# Minibinder design against an archaeal CysO-cysteine peptidase

The starting design is a 94-residue minibinder that meets its target, an archaeal CysO-cysteine peptidase, with two helices and a loop. The structures and binding calls below come from prediction rather than measurement.

Target sequence: MLDSVVIEFKQLEALKGLAEKAYPYEACALLAGSVEVDGSSNTYRVRLVIEVDNADMSSMSFSIRDEDLINAYEVMSSSDLELVGIFHTHPFSNAYPSGKDLKYMQINPVPWIILAGDEIRAFIIDEGKGVKELRLLISG

Starting binder: SETAVERLRRQLRRTQRIREEDAEESGSGGNADSWPLDFRMLLNAAQEIKAENGGMSNEAAVEMVASQASQFLSLSSRILERLFRLLLELLARQ

Co-folded model of the target and the binder:
């Protein structure tokens, strides 16, 4: 049974809008919500999209300023939500994590959601060097 | 066996190393070293420190975690203060 990320249709449309607005640069966002456990599988349910600027202003990388990051965690705390995903876009490549993405995934072991064109995929690093794909479910 | 503080330092050192490598590859370090801070890692560290040191207050455990984070991450004093308050709040909910 696969682990899953659940994104509402309105949230997905907002993320696509963010991607269009940032083009040709990578867009990014922090996804807040809850983790639901059912036996051996986790469901990462997105309840809030926290849009942040890409501090790199680059088509091939992204970063989030410390100020924006701490602001996001303050919002999550006040809303009783946790970080359940990191979203970014690949304007000129496929929806698979880059080498740089893989390095940062190792120290941020939450779902990473990548949009490239019409393709959207979700990944999580598991202990060690493994990358596994998560099922992405659109609700609403 | 590794203590909670030793484990936290190893994790923070790994984070620091990744940030430094990324800064070197991009030529200017500012944006390359501004990725999401893993609050869950820091919160887990505080819980483990308390478990190892019975009687330690939430404030003391979070202070130790924040102190370690400041040694490895280039965070402003303002950000560190906010991090401390958030960790203390989250730990109290446990």
């Amino acid at each position: 049974m696969l682990d899953s990320v659940v994104i509402e249709f309105k949230q997905l449309e907002a993320l696509k809008g963010l991607a269009e607005k940032a083009y040709p640069y990578e867009a990014c966002a922090l996804l807040a919500g809850s983790v639901e456990v059912d036996g051996s599988s986790n469901t990462y349910r997105v309840r809030l999209v926290i849009e942040v600027d890409n501090a790199d202003m680059s088509s091939m990388s992204f970063s989030i300023r410390d100020e924006d990051l701490i602001n996001a965690y303050e919002v999550m705390s006040s809303s009783d939500l946790e970080l359940v995903g990191i979203f970014h876009t690949h304007p000129f490549s496929n929806a698979y994590p880059s080498g740089k993405d893989l390095k940062y995934m190792q120290i941020n072991p939450v779902p990473w959601i990548i949009l490239a064109g019409d393709e959207i995929r979700a990944f999580i690093i598991d202990e060690g060097k493994g990358v596994k794909e998560l099922r992405l479910l659109i609700s609403g | 066996s590794e203590t909670a503080v030793e484990r936290l330092r190893r994790q923070l050192r790994r984070t620091q190393r990744i940030r430094e490598e990324d800064a070197e590859e991009s030529g200017s370090g500012g944006n390359a070293d501004s990725w999401p801070l893993d609050f869950r890692m820091l919160l887990n560290a505080a819980q483990e420190i308390k478990a190892e040191n019975g009687g330690m207050s939430n404030e003391a455990a979070v202070e130790m975690v924040a102190s370690q984070a400041s040694q490895f991450l280039s965070l402003s004093s303002r950000i560190l203060e906010r991090l401390f308050r958030l960790l203390l709040e989250l730990l109290a909910r446990q």

Binder helix 1 lies along the target's Lys100, Lys103, Tyr104 and Ile107. Helix 4 follows the largely acidic target helix carrying Glu67, Ile70, Tyr73 and Glu74. Between them, the binder loop around Trp35 and the start of helix 2 reach target Ile64, Ile86 and Tyr73. Swaps always name binder residues, and each variant is built on and compared with the current lead, initially the starting design.

## Helix 1 and the two target helices

Ile18 to Lys with Glu21 to Tyr is expected to reduce affinity. Ile18 rests against target Lys103, Tyr104 and Ile107, whereas the lysine puts a positive charge beside Lys103, which probably repels it. Tyr21 finds no lasting partner, and binder Asp22 loses its salt bridge to target Lys100.

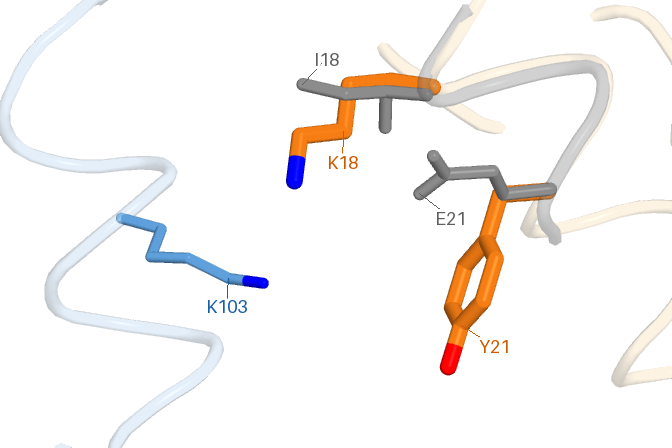
Ile18 to Lys and Glu21 to Tyr near target Lys103, with the old binder overlaid on the new pose (old side chains gray, new orange, target blue). Only one of the repeated predictions is pictured each time, with dashes for its possible hydrogen bonds; the description keeps to bonds found in a majority of the models.

Arg14 to Ile, Asp38 to Glu and Arg82 to Val together are strongly disfavored by the calculation. The variant cannot be placed reliably, so its contacts are unknown. Valine could not reproduce Arg82's salt bridges to target Glu67 and Glu74, nor could isoleucine make Arg14's hydrogen bond to target Gln106.

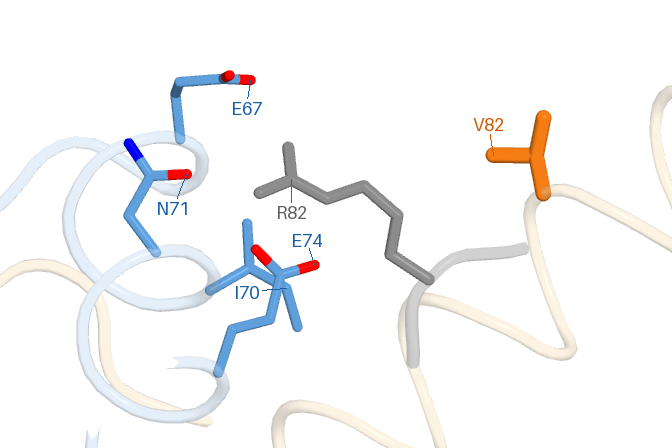
Arg82 to Val, overlaid on the earlier pose, with target Glu67, Ile70, Asn71 and Glu74.

A variant with Thr15 to Trp, Asp38 to Leu and Leu75 to Arg is expected to be a weaker binder. Trp15 keeps threonine's contact with target Ile107, Leu38 makes a backbone hydrogen bond to target Tyr73, and Arg75 pairs with target Asp66. Losses elsewhere may outweigh these gains: binder Phe39 leaves target Ile70, and binder Arg93 loses its salt bridge to target Asp80.

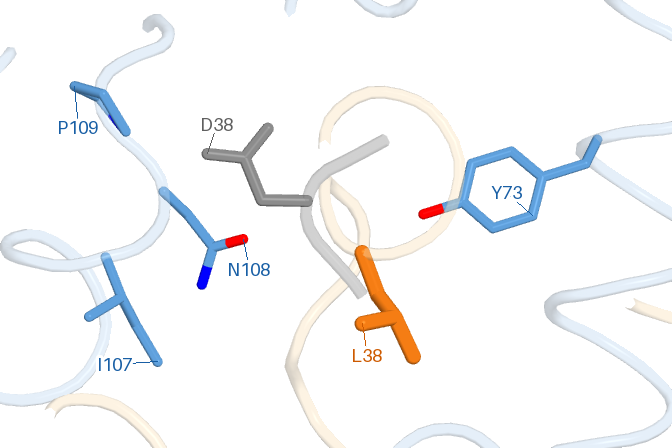
Asp38 to Leu with target Tyr73, Ile107, Asn108 and Pro109.

Combining Arg14 to Gln with Leu86 to Arg is expected to reduce affinity sharply, and no dependable complex emerges. In the current lead, Leu86 lies against target Tyr73, a ring that may suit a compact hydrophobic neighbor better than a long charged one. The change at 14 could contribute too.

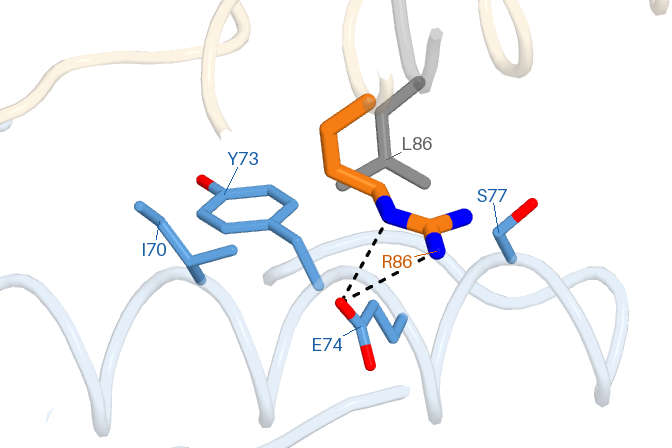
Leu86 to Arg with target Ile70, Tyr73, Glu74 and Ser77.

The calculation disfavors Phe39 to Leu, Arg82 to Ser and Glu89 to Lys. Serine is too short and lacks the charge to bridge target Glu67 and Glu74, a likely cost. Leu39 retains target Tyr73 but not Ile70, and Lys89 gives up the hydrogen bond to target Ser77.

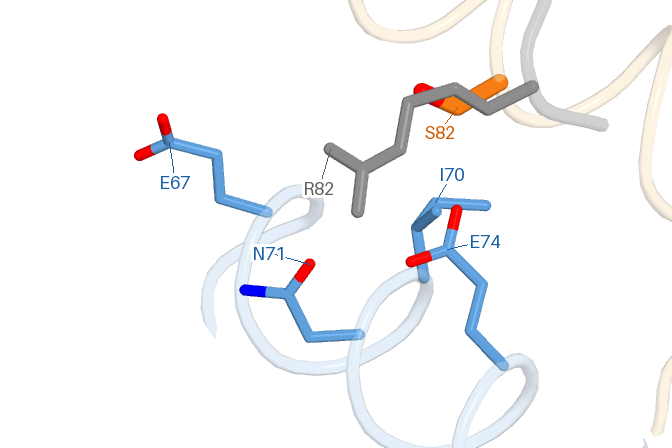
Arg82 to Ser with target Glu67, Ile70, Asn71 and Glu74.

## The binder loop and its flanking contacts

Glu21 to Phe, Pro36 to Ala and Leu37 to Arg are expected to give a weaker binder. The binder settles differently, with Arg37 against target Ile107, Asn108 and Pro109, and Ala36 taking over the backbone hydrogen bond to target Tyr73. Proline's hydrophobic contact with target Ile64 and Ile86 disappears, which may be the cost. Phe21, like the glutamate, only grazes target Lys103.

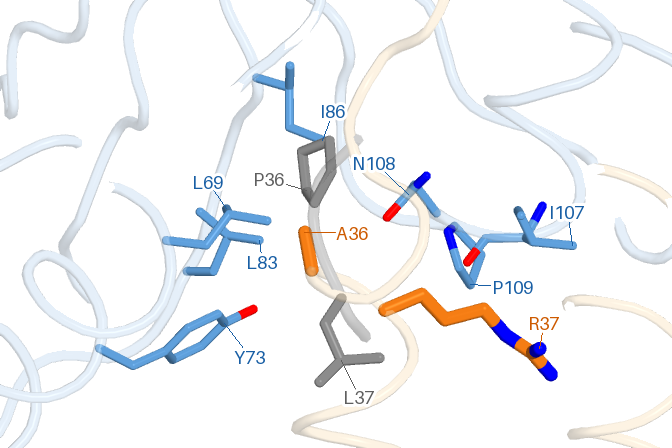
Pro36 to Ala and Leu37 to Arg with target Tyr73, Ile86, Ile107, Asn108 and Pro109.

Ala32 to Gly with Asp33 to Asn is expected to enhance affinity, and this variant becomes the current lead. Neither old residue holds a steady contact, and the new ones only brush target Asp66, with Asn33 also near Ser63 and Ile64. Direct contacts therefore explain little. Glycine may let the loop relax, and removing a negative charge near Asp66 may ease repulsion.

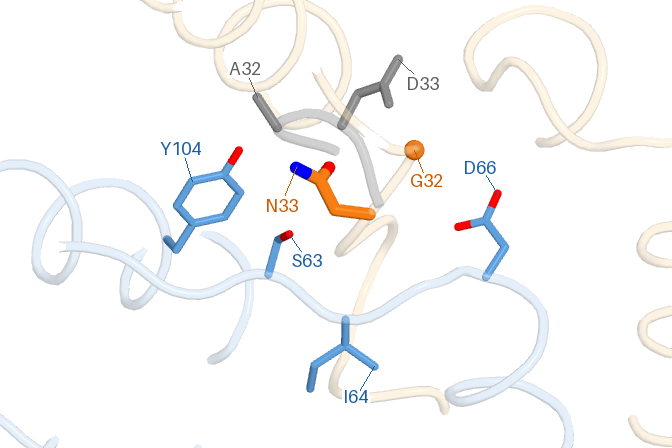
Ala32 to Gly and Asp33 to Asn near target Ser63, Ile64 and Asp66, with the old binder overlaid on the new pose.

Arg14 to Tyr, Phe39 to Tyr and Arg82 to Tyr are expected to make a much weaker binder. All three rings find target surface: Tyr14 at Gln106 and Ile107, Tyr39 at Tyr73, and Tyr82 at Ile70, Tyr73 and Glu74. However, the salt bridges from position 82 are gone and binder Ile79 leaves target Glu67, suggesting that aromatic contact is a poor substitute for charge here.

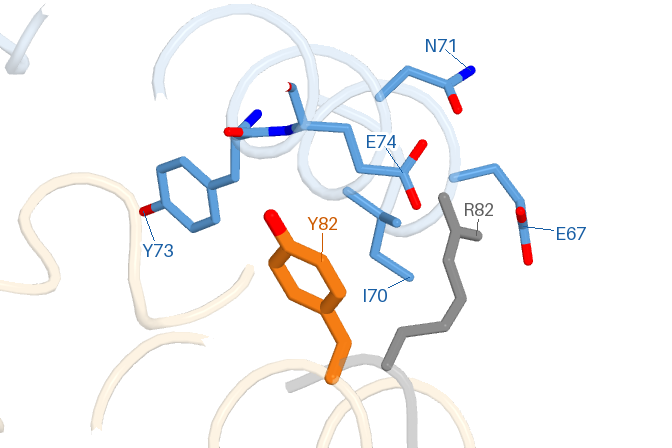
Arg82 to Tyr with target Glu67, Ile70, Asn71, Tyr73 and Glu74.

The calculation strongly disfavors Trp35 to Tyr, Leu37 to Val and Leu86 to Ser. In the current lead Trp35 touches target Leu69, while the tyrosine sits against target Tyr104 instead. Val37 loses the backbone hydrogen bond to target Tyr73, and Ser86 no longer covers that ring. Smaller side chains probably leave this hydrophobic region underfilled.

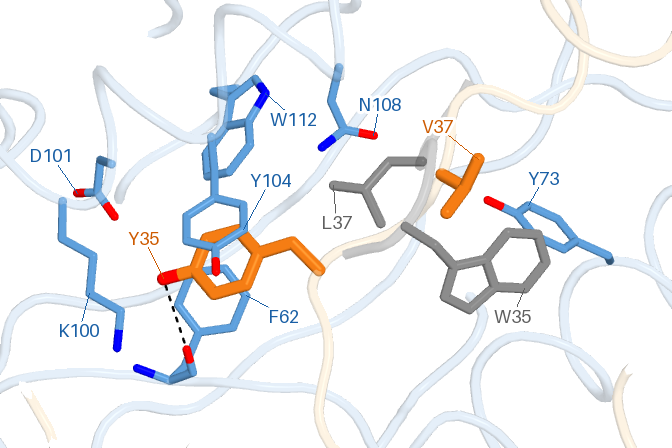
Trp35 to Tyr and Leu37 to Val near target Tyr73, Tyr104 and Asn108, with the old binder overlaid on the new pose.

A large drop in affinity is expected from Glu21 to Lys with Ile79 to Ala. Glu21 forms a salt bridge with target Lys103 in the current lead, which lysine cannot do. Alanine gives up Ile79's contact with target Asp66 and Glu67, and neighboring binder Arg78 loses its bridge to Glu67. Both helices thus seem less well anchored.

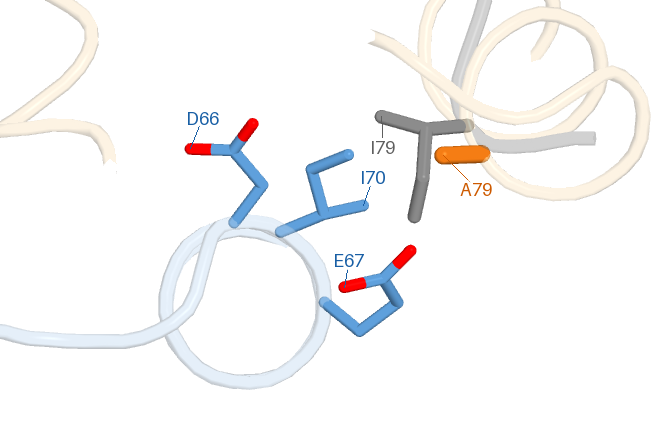
Ile79 to Ala with target Asp66, Glu67 and Ile70.

Ile18 to Val, Asp38 to Asn and Phe39 to Leu together are favored by the calculation, and all are carried forward in the current lead. Val18 keeps isoleucine's partners, and Leu39 stays against target Tyr73. Asn38, whose amide can donate a hydrogen bond, binds the backbone of target Ile107. Binder Trp35 also gains target Leu30, Ile64 and Ile86. This better-seated tryptophan may explain the gain, though no single swap can be credited.

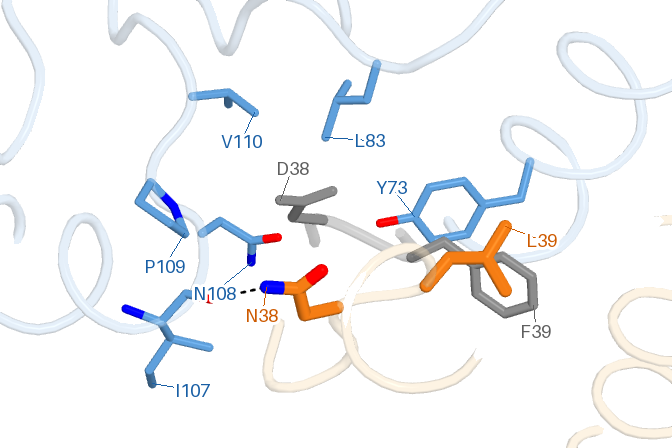
Asp38 to Asn and Phe39 to Leu with target Tyr73, Ile107, Asn108 and Pro109.

Leu39 to Tyr with Arg40 to Ala is expected to reduce affinity. Tyr39 still meets target Tyr73, but alanine removes Arg40's salt bridge to target Glu82. Binder Trp35 also slips from target Leu30 and Leu69, and either loss could matter.

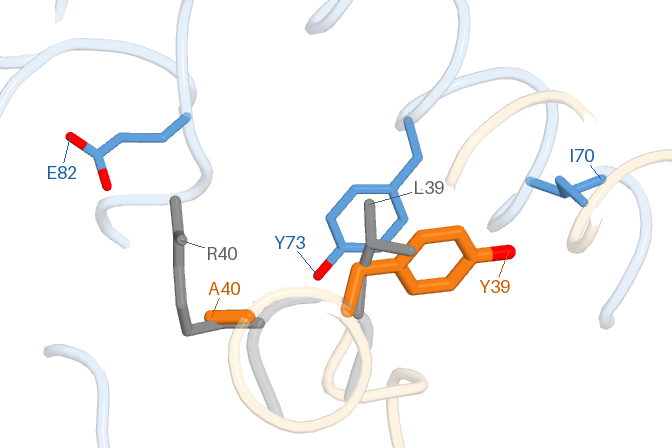
Leu39 to Tyr and Arg40 to Ala with target Ile70, Tyr73 and Glu82.

## Helix 4, the loop and the charged edges

A much weaker binder is expected from Asn33 to Leu, Arg82 to Asn and Leu83 to Trp. Position 33 remains peripheral, and Trp83 touches target Ile70 as leucine does. Asn82 keeps only Ile70, losing the salt bridges and the hydrogen bond to target Asn71. Binder Arg85 picks up target Glu74, apparently too little compensation, especially as binder Trp35 leaves target Leu30, Ile64 and Ile86.

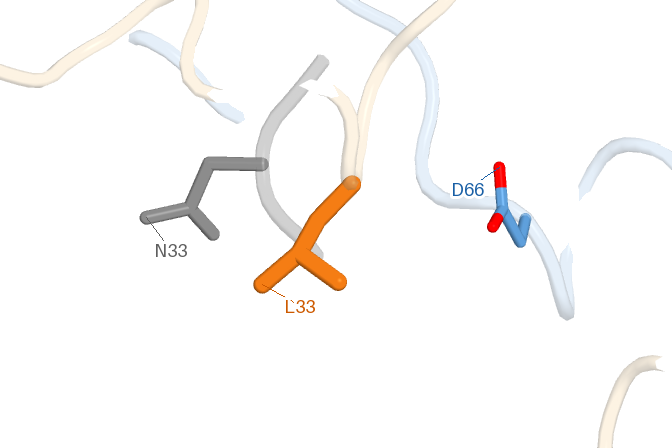
Asn33 to Leu near target Asp66, with the old binder overlaid on the new pose.

Glu21 to Arg with Arg82 to Tyr is strongly disfavored by the calculation. Arg21 places like charge beside target Lys103, and Tyr82 trades salt bridges for ring contacts and hydrogen bonds to the target backbone at Tyr73 and Glu74. The binder moves, and its Trp35 loses target Leu30, Ile64 and Leu69. Poorer charge matching on both helices is a plausible cause.

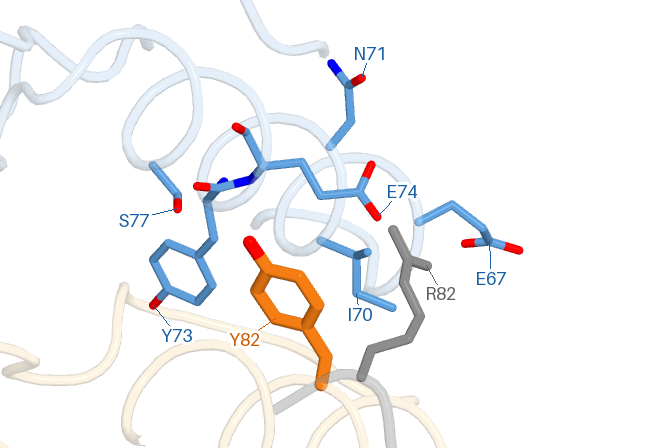
Arg82 to Tyr with target Glu67, Ile70, Asn71, Tyr73, Glu74 and Ser77.

Affinity is expected to fall with Leu37 to Tyr and Asn38 to His. Tyr37 leaves target Leu69 and Tyr73 for Asn108, Pro109 and Val110, while His38 lacks asparagine's hydrogen bond to target Ile107. The larger rings seem to rearrange the loop, drawing binder Trp35 away from target Leu30, Ile64 and Ile86.

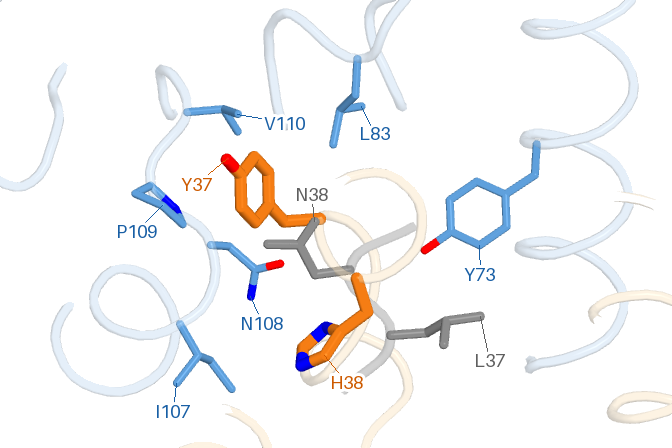
Leu37 to Tyr and Asn38 to His near target Tyr73, Ile107, Asn108 and Pro109, with the old binder overlaid on the new pose.

Asn38 to Lys, Ile79 to Arg and Glu89 to Thr are expected to reduce affinity greatly. The predicted placement is too uncertain to read contacts from. Glu89 has little contact to lose, so disturbing Asn38 at target Ile107, or Ile79 at target Asp66 and Glu67, is the likelier cause. An acidic neighborhood does not guarantee that an added arginine helps.

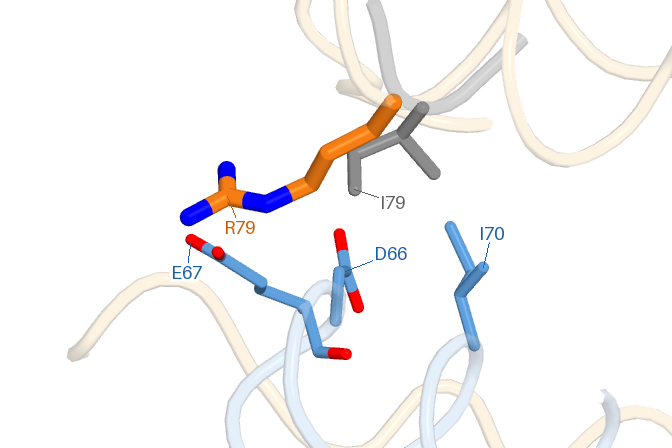
Ile79 to Arg with target Asp66, Glu67 and Ile70.

The variant carrying Asp22 to Glu, Arg82 to Gly and Glu89 to Lys is expected to be a far weaker binder. Glu22 keeps the salt bridge to target Lys100 but drops the hydrogen bond to target Tyr104, and Lys89 gains a bridge to target Asp80. Glycine removes Arg82's whole polar network and may destabilize helix 4. The binder is displaced, with its Trp35 leaving target Leu30, Ile64 and Leu69.

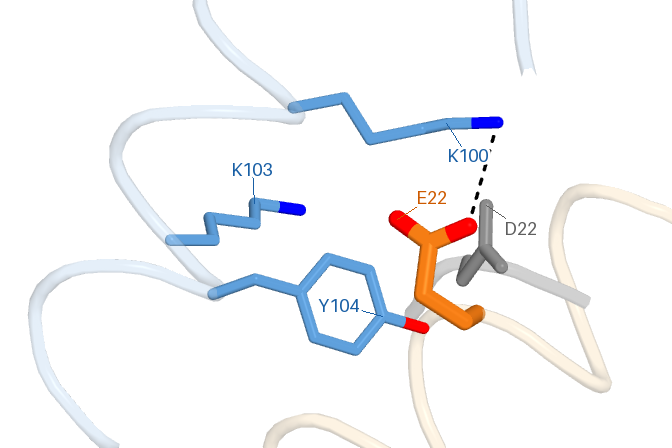
Asp22 to Glu with target Lys100, Lys103 and Tyr104.

Glu21 to Asp, Glu25 to Asp and Leu83 to Phe are disfavored by the calculation. The aspartates keep their charge but lose the salt bridges to target Lys103, probably because they are too short. Phe83 adds target Tyr73 to its Ile70 contact, while binder Trp35 and Leu37 both lose target Leu69.

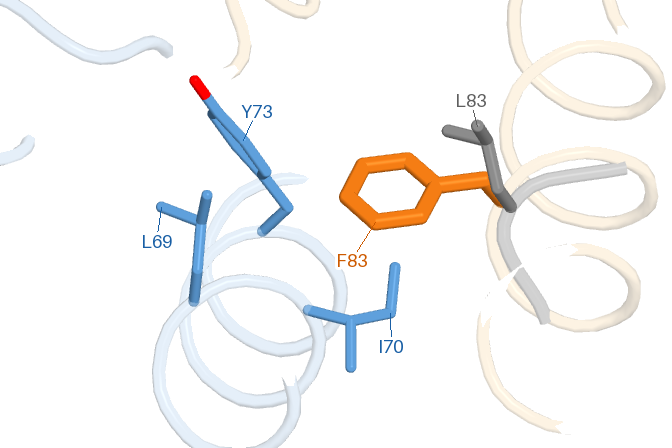
Leu83 to Phe with target Leu69, Ile70 and Tyr73.

Glu21 to Met, Leu37 to Val and Leu86 to Met are expected to reduce affinity substantially. Met86 preserves contact with target Tyr73, but neutral Met21 cannot pair with target Lys103. Val37 keeps its backbone hydrogen bond to Tyr73 yet no longer nestles against that ring or target Leu69. Binder Trp35 loses target Leu30, Leu69 and Asn108, suggesting that Leu37 helps seat it.

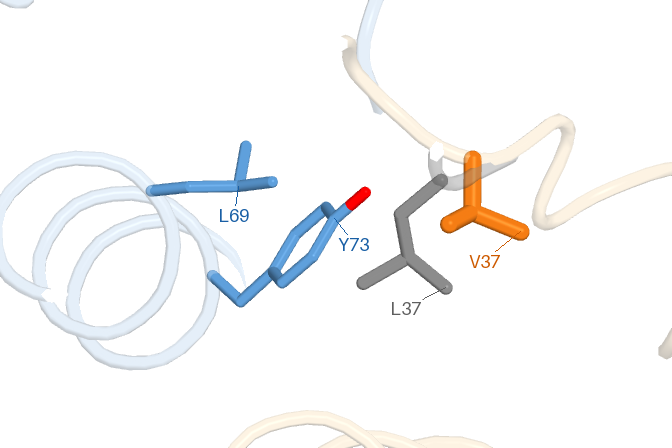
Leu37 to Val with target Leu69 and Tyr73.

## What the target wants

The best design carries Ile18 to Val, Ala32 to Gly, Asp33 to Asn, Asp38 to Asn and Phe39 to Leu. It is expected to be a much stronger binder than the start, and its interface is predicted with confidence.

Final binder: SETAVERLRRQLRRTQRVREEDAEESGSGGNGNSWPLNLRMLLNAAQEIKAENGGMSNEAAVEMVASQASQFLSLSSRILERLFRLLLELLARQ

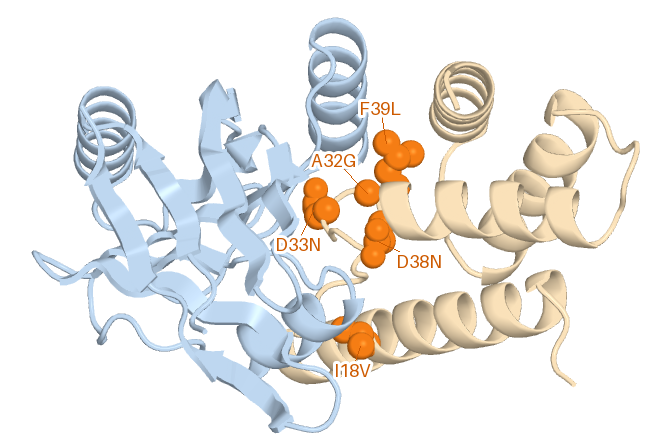
The whole final complex, target pale blue and binder pale orange, with side chains that differ from the start as orange spheres.

Every variant combines swaps, so preferences at single positions are inferences. In the binder loop, the predictions favor Trp35 settled among target Leu30, Ile64, Leu69, Leu83 and Ile86, with Leu37 beside it and Asn38 bonding to the target's Ile107 backbone. Small, neutral residues suit 32 and 33.

Along the acidic target helix, they favor arginine at binder position 82, reaching Glu67 and Glu74; every variant replacing it fares worse. Binder Ile79, Leu83, Leu86 and Leu39 supply aliphatic contact from target Asp66 to Tyr73, while binder Arg40 and Arg93 pair with target Glu82 and Asp80.

On helix 1, they favor a small hydrophobic residue at 18, glutamates at 21 and 25 long enough to reach target Lys103, Asp22 for target Lys100 and Tyr104, and Arg14 near target Gln106. The predictions argue against positive charge facing Lys103, trading salt bridges for aromatic bulk, and loop changes that unseat the binder's Trp35.